Ranking nanobody variants against a bacterial 4Fe-4S ferredoxin

The chemical problem at this site on a bacterial 4Fe-4S ferredoxin is its mixed surface. Tryptophan, leucine and alanine lie close to histidine-bearing loops and several arginines, so a binder has to cover nonpolar groups without leaving polar ones buried and unpaired.

Target sequence: MSEPEEKRSAPKGASVSRRTFALGAVGACAVVGLGGVKYLPSQTLCRPPGGQDEEQLVAGCVHCEKCREVCPHNAIAPAHIEQGILNARTPRMNFKSGWCDFCENEPGGPKCIAVCPTHALTEVDPTAVIIGIAELNRDWCLAAKGMGCHECVDVCTYEALELGYDNVPVVDADACNGCGACELACISLSAGSITTGATDRAIVVKPTEEAGA

Starting nanobody (VHH): EVQLVESGGGLVQPGGSLRLSCAASGFTFSNYDFIHWVRRAPGKGEELVARLALQLGSTYYADSVKGRFTISADISKNTAYLQMNSLRVEDTAVYYCAREVVIDDEDDFVVEEFHWGQGTLVTVSS

The predicted pose of the binder on its target:
């Protein structure tokens, strides 16, 4: 019961960096007697390859951070308690610091999976993994303001992004695997805070449940 | 202790060239850093001139400088550069180098912070 998605992508990063209450703590008193326990709804997170079974990941993770240490792109970070008590310190993707190439050139598969001592990150076919789906916020996108930006399109190697007829990037959700390169490349926060009022990157990868509306 | 120091500014005639340098001390640029050049002309706000995403090798340039300016970095010298060619009077500004730092630790969620240099003045006039 986290809150239902009201739009395709409330920015995940904004919620935590604001430190205020970006997470809807609406605990509703919905449970038995309006419990509030669940209190903090667990936020759905983008996970490293092999972490897509949330129950397996949360149950098996011992918070050792070995997956973070071996990631060659610095794309793994621990989840914060504001993202859910059970999620705390389990691995999540941080596409503002790196991206996931699925370790496609590693003969043993993704390094994060190989190093996991409990196999909380499970073996998967790296070519079939979906970490999440990129989602564009047109209100913050420089291209939507007519400024000719196409940085996310240029870095996408999976053909999941192209300019629409209005020169604004369009995500093909069937082609996207959530590698995060587009979010890493996005300049809307650094260039657009003045011109668009952006407080996060205009394109972000959302976990599949949040992206699937 | 973390510092960025710009140099290479000065007076130049229209059509001339300058190379700005941004030397880092107290830390080392890494492949995970983003490097920016931002300028502020007299009486105007900030303009992002160029951005280099080192991990991706990708660059962004403002339309006003495309084809004339080139951002680069030499990690072994811990220095970033802005090569400015075909300078125009409207390029007159104070130029700032900035490093974008992504902070992600247990107590702070992902925070993007900017570490700024002091700026170097470029004056283009005949």

All structures and binding outcomes here were computed by a predictive model, and none was measured. Numbering runs sequentially along each chain, not by an antibody scheme. Every mutation was in the binder, and the starting nanobody served as the first lead.

1. Benchmarked against the current lead, R51→D ranked far lower for predicted binding. In CDR2, R51 had hydrogen-bonded to the backbone of target A185 and rested against target I187, despite the nearby positive charge of target R201. An acid might look like a better neighbour for that charge, but the variant could not be placed reliably. Aspartate probably lacked the reach and hydrogen-bond donors needed here.

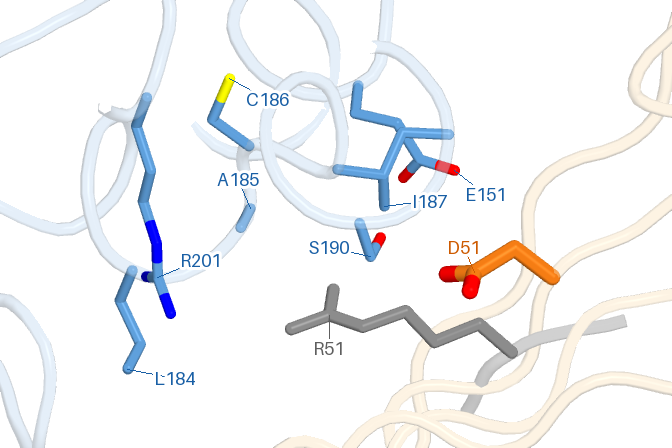
R51→D near target L184, A185, I187 and R201, with the old side chain gray, the new one orange and target residues blue. Dashes in these pictures mark polar contacts in a single prediction; only those that persist from model to model count as bonds in the text.

2. The call for D108→I was that predicted binding went down. This CDR3 residue had made a backbone hydrogen bond with target H80, which isoleucine could in principle have kept, so that contact did not explain the loss. With no dependable model of the complex, I can only suggest that a branched, greasy side chain disturbed the loop.

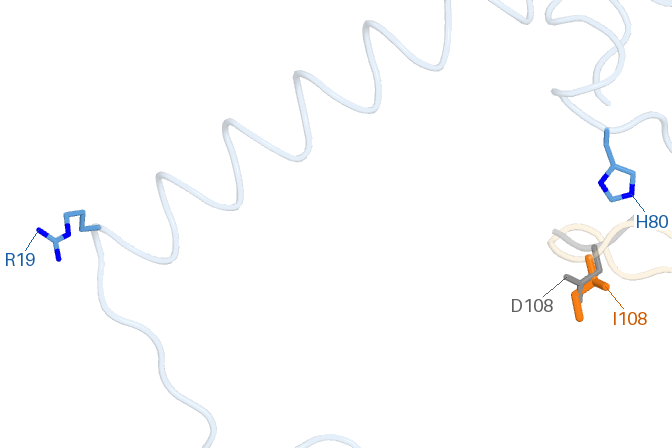
D108→I with target R19 and H80.

3. The computed binding verdict on L56→K/F109→T was much worse. L56 in CDR2 had nestled against target W99, L184 and A185, while F109 in CDR3 had leaned on target H80. The variant's binding mode was uncertain. Putting a charge into a nonpolar patch was a plausible cause, although losing the aromatic ring could also have mattered.

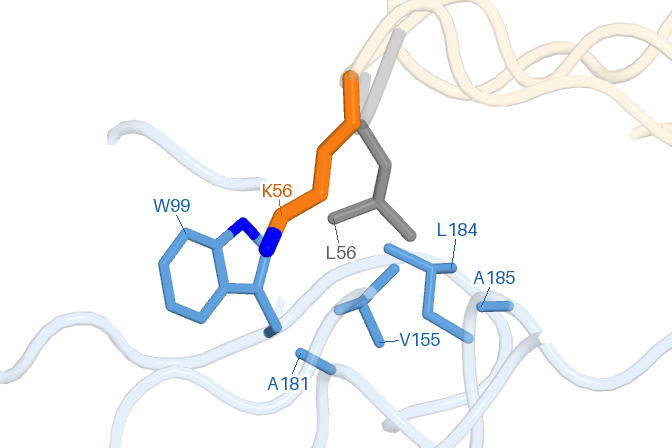
L56→K laid onto the earlier design's pose, beside target W99, A181, L184 and A185.

4. Against the current lead, Y32→V/L56→K came out far worse in the prediction. Y32 in CDR1 had hydrogen-bonded to the backbone of target P72 and touched target H73 and N74. Again no convincing complex emerged. The shared lysine made position 56 the main suspect in both designs, though it was never tested alone.

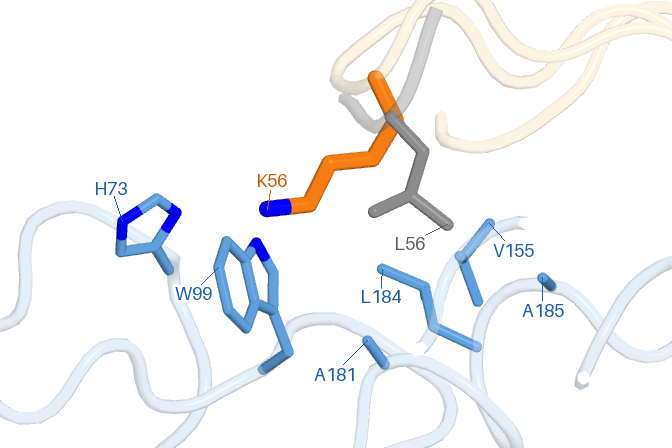
L56→K superimposed on the earlier design's pose, with target H73, W99, L184 and A185.

5. Compared with the current lead, S58→V/E100→A ranked lower for modelled binding. S58 in CDR2 had only grazed target V155, whereas E100 in CDR3 had formed a salt bridge with target R201. Alanine cannot pair with arginine, and valine added bulk at the edge of the site. Either could have been responsible, and the variant's placement was too doubtful to settle it.

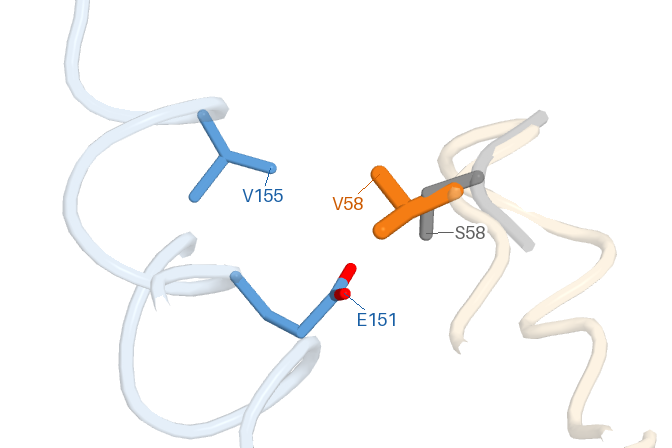
S58→V beside target E151 and V155.

6. For F114→Q, the call was that predicted binding stayed about flat. The CDR3 phenylalanine had lain against target S190, which glutamine only brushed. The salt bridge from binder E100 to target R201 also disappeared, suggesting that neither contact was essential. The starting nanobody remained the current lead.

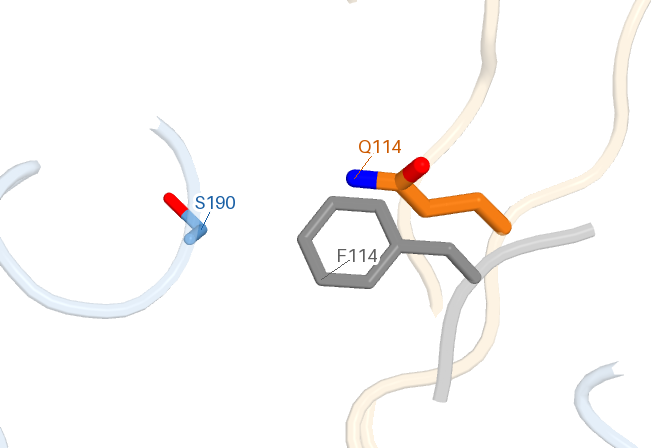
F114→Q next to target S190.

7. The predicted binding verdict on Y32→L/D108→Y was steady. L32 still touched target N74 but gave up target P72 and H73, and binder Q55 lost its hydrogen bond to the target H73 backbone. Y108 kept the backbone bond with target H80 and added packing against it. Gains and losses may have cancelled, and neither mutation was kept.

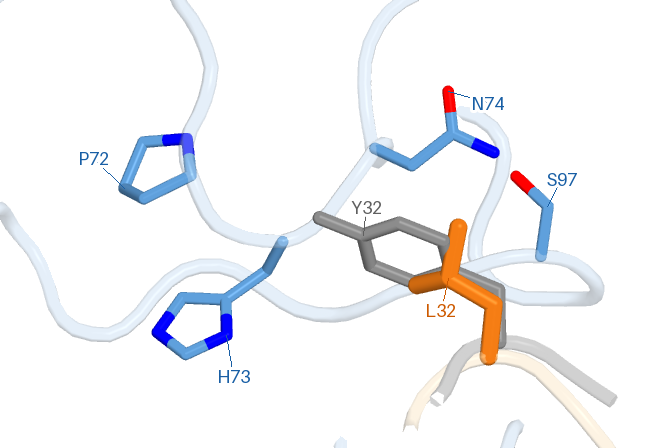
Y32→L with target P72, H73, N74 and S97.

8. Set against the current lead, F34→M was predicted to bind better. Both side chains at this CDR1 position contacted target L184, but binder R51 now gained a hydrogen bond to that leucine's backbone. Flexible methionine may have let the surfaces settle together more closely than the rigid ring allowed. This design became the current lead.

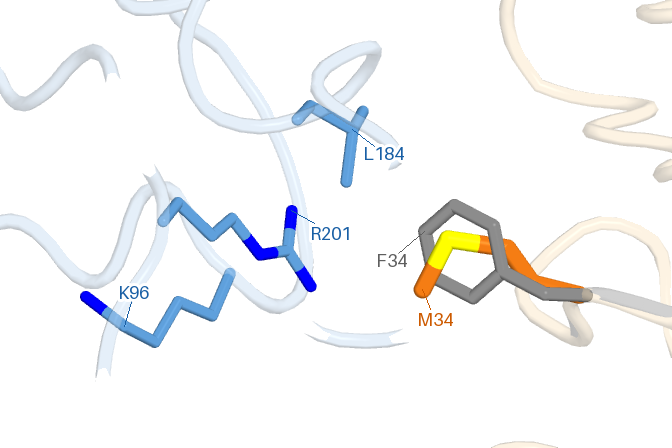
F34→M near target K96, L184 and R201.

9. Benchmarked against that lead, R51→N ranked far lower for predicted binding. Arginine had been bonding to the backbones of target L184 and A185 while lying against target I187, and the asparagine variant found no well-defined position. A neutral replacement had now fared poorly alongside an acidic one, pointing to arginine's length and guanidinium group as the useful features. R51 stayed.

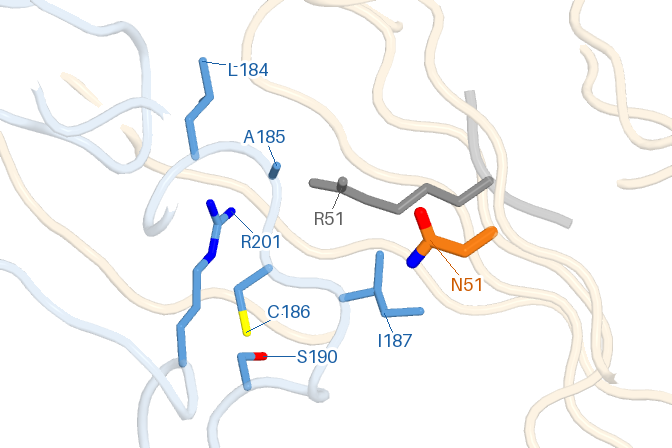
R51→N with target L184, A185, I187 and R201.

10. The call for Y32→N/D104→L was that modelled binding went up. N32 exchanged tyrosine's bond to target P72 for hydrogen bonds to target N74 and the backbones of target H73 and S97. In CDR3, D104 had bonded with target R68, H80 and N94 and paired with target R92, whereas leucine lay against target R68 and P78. The nanobody also shifted, and its D108 gained a salt bridge with target R89. This design could not divide the credit, and both mutations were carried forward.

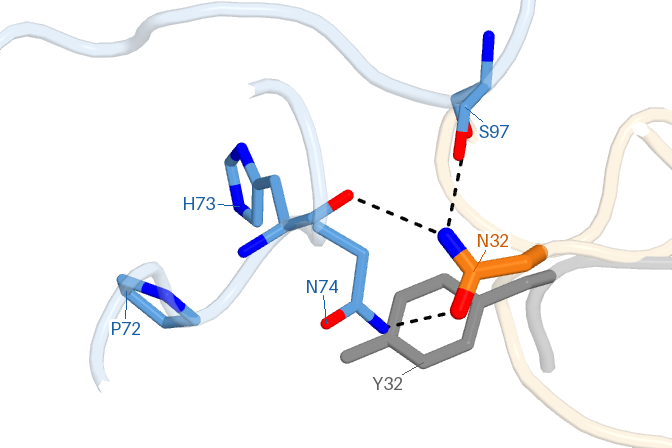
Y32→N beside target P72, H73, N74 and S97.

11. The computed verdict on L104→D was worse binding. Aspartate recovered hydrogen bonds with target R68 and N94, but not the bridge to target R92, and leucine's packing on target R68 and P78 went missing. Binder N32 also lost its bonds to the target backbone. This reversal isolated a benefit from L104 alongside N32, probably because proline and the aliphatic stem of arginine offer a nonpolar surface. Leucine was retained.

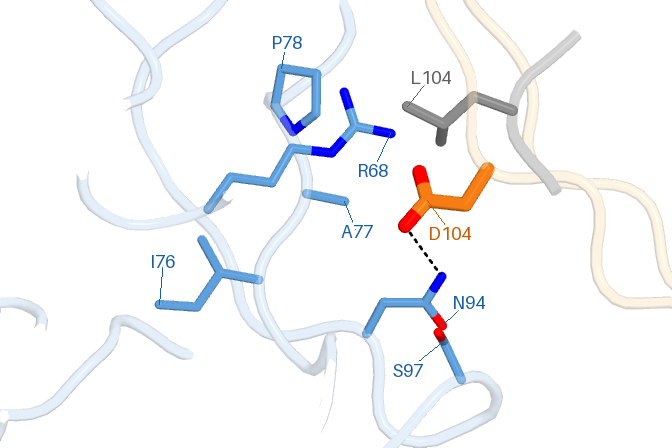
L104→D among target R68, A77, P78 and N94.

12. Relative to the current lead, Q55→Y was predicted to bind far worse. This CDR2 glutamine had fitted among target H73, G98, W99 and L184, hydrogen-bonding to the backbones of the histidine and tryptophan. The tyrosine variant gave no trustworthy arrangement. Its ring was probably too large for a recess that called for close polar contacts.

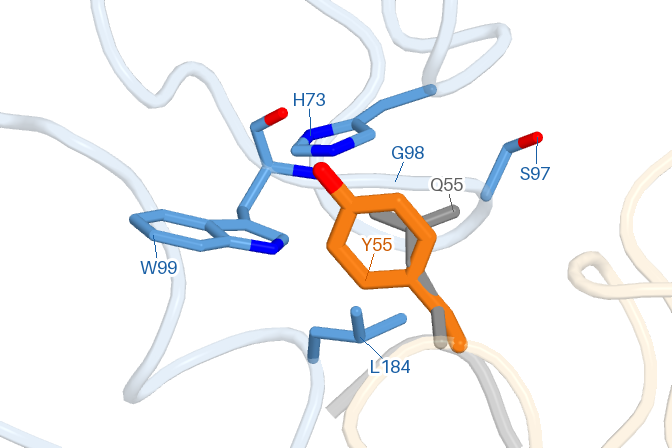
Q55→Y laid onto the earlier design's pose, with target H73, G98, W99 and L184.

13. Benchmarked against the current lead, E100→L/D108→G ranked about equally for predicted binding. The salt bridges to target R201 and R89 were lost, while G108 made a backbone hydrogen bond with target R92. Elsewhere, binder R51 paired with target E151 and binder L104 reached target A77, although binder N32 and R51 shed bonds to the target backbone. Rearrangement apparently compensated for the missing acids. The lead was unchanged.

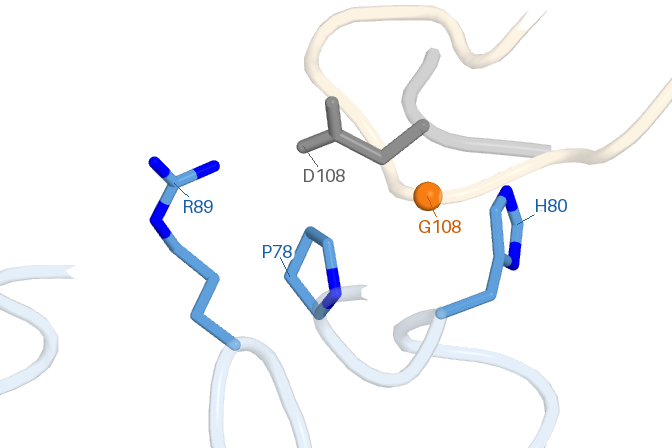
D108→G near target P78, H80 and R89.

14. For A53→V, the call was that predicted binding rose. Alanine at this CDR2 position had made no consistent target contact, while valine reached target L184. Binder Q55 gained a bond to the target S97 backbone, though binder N32 lost contacts with target H73, N74 and S97. The extra methyl groups likely filled a gap beside the nonpolar patch, and V53 joined the current lead.

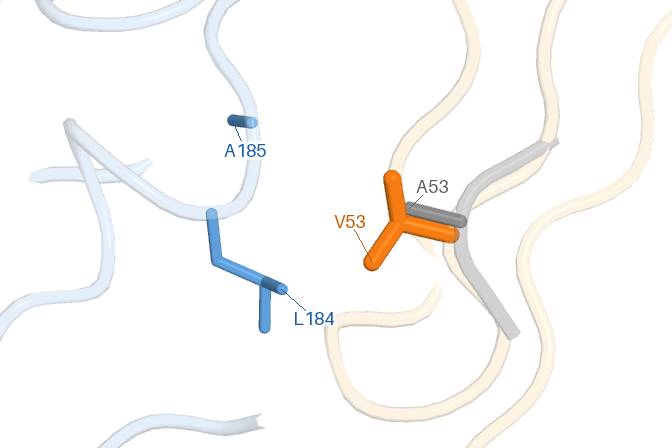
A53→V beside target L184 and A185.

15. The modelled verdict on Q55→T/V110→D was improved binding. T55 gave up glutamine's contacts with target S97 and L184, but made backbone hydrogen bonds with target H73 and W99, bonded to that histidine's side chain and stayed against the tryptophan. In CDR3, V110 had simply touched target N94, whereas aspartate hydrogen-bonded to it and formed a salt bridge with target R92. Binder N32 also regained contact with target N74. Either mutation could have driven the gain, and both were kept.

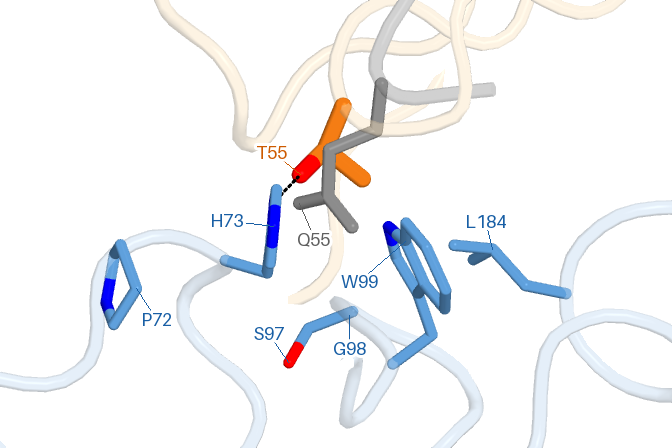
Q55→T with target H73, S97, W99 and L184.

Design 15 was the best overall, carrying Y32→N/F34→M/A53→V/Q55→T/D104→L/V110→D. It ranked far above the start for predicted binding, and its interface was modelled with confidence.

Final sequence: EVQLVESGGGLVQPGGSLRLSCAASGFTFSNNDMIHWVRRAPGKGEELVARLVLTLGSTYYADSVKGRFTISADISKNTAYLQMNSLRVEDTAVYYCAREVVILDEDDFDVEEFHWGQGTLVTVSS

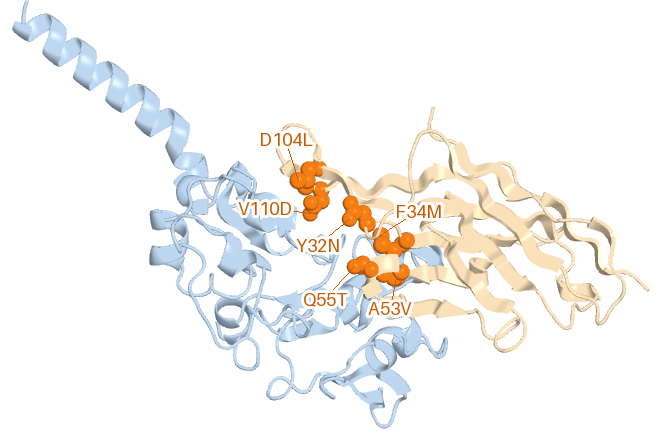
The whole final complex, with the target pale blue, the binder pale orange and side chains that differ from the start as orange spheres.

For this target, the predictions favored a CDR2 that covered the nonpolar patch at target W99, L184 and A185 while satisfying the nearby backbone. On the binder, that meant a long hydrogen-bond donor at R51, aliphatic side chains at V53 and L56, and a polar residue of modest size at 55. In CDR1, methionine was preferred to phenylalanine at 34, although it was not among the final direct contacts, and the small amide of N32 suited target N74.

In CDR3, the predictions favored leucine at 104 against target R68, A77 and P78. Acids faced the target's arginines, with binder D110 at target R92, binder D108 at target R89, and binder E100 and E112 at target R201. The acids at 100 and 108 looked replaceable in some combinations, as did the ring at 114. The binder choices to avoid were short polar residues at 51, a bulky aromatic at 55, isoleucine at 108, a return to aspartate at 104 and, probably, lysine at 56.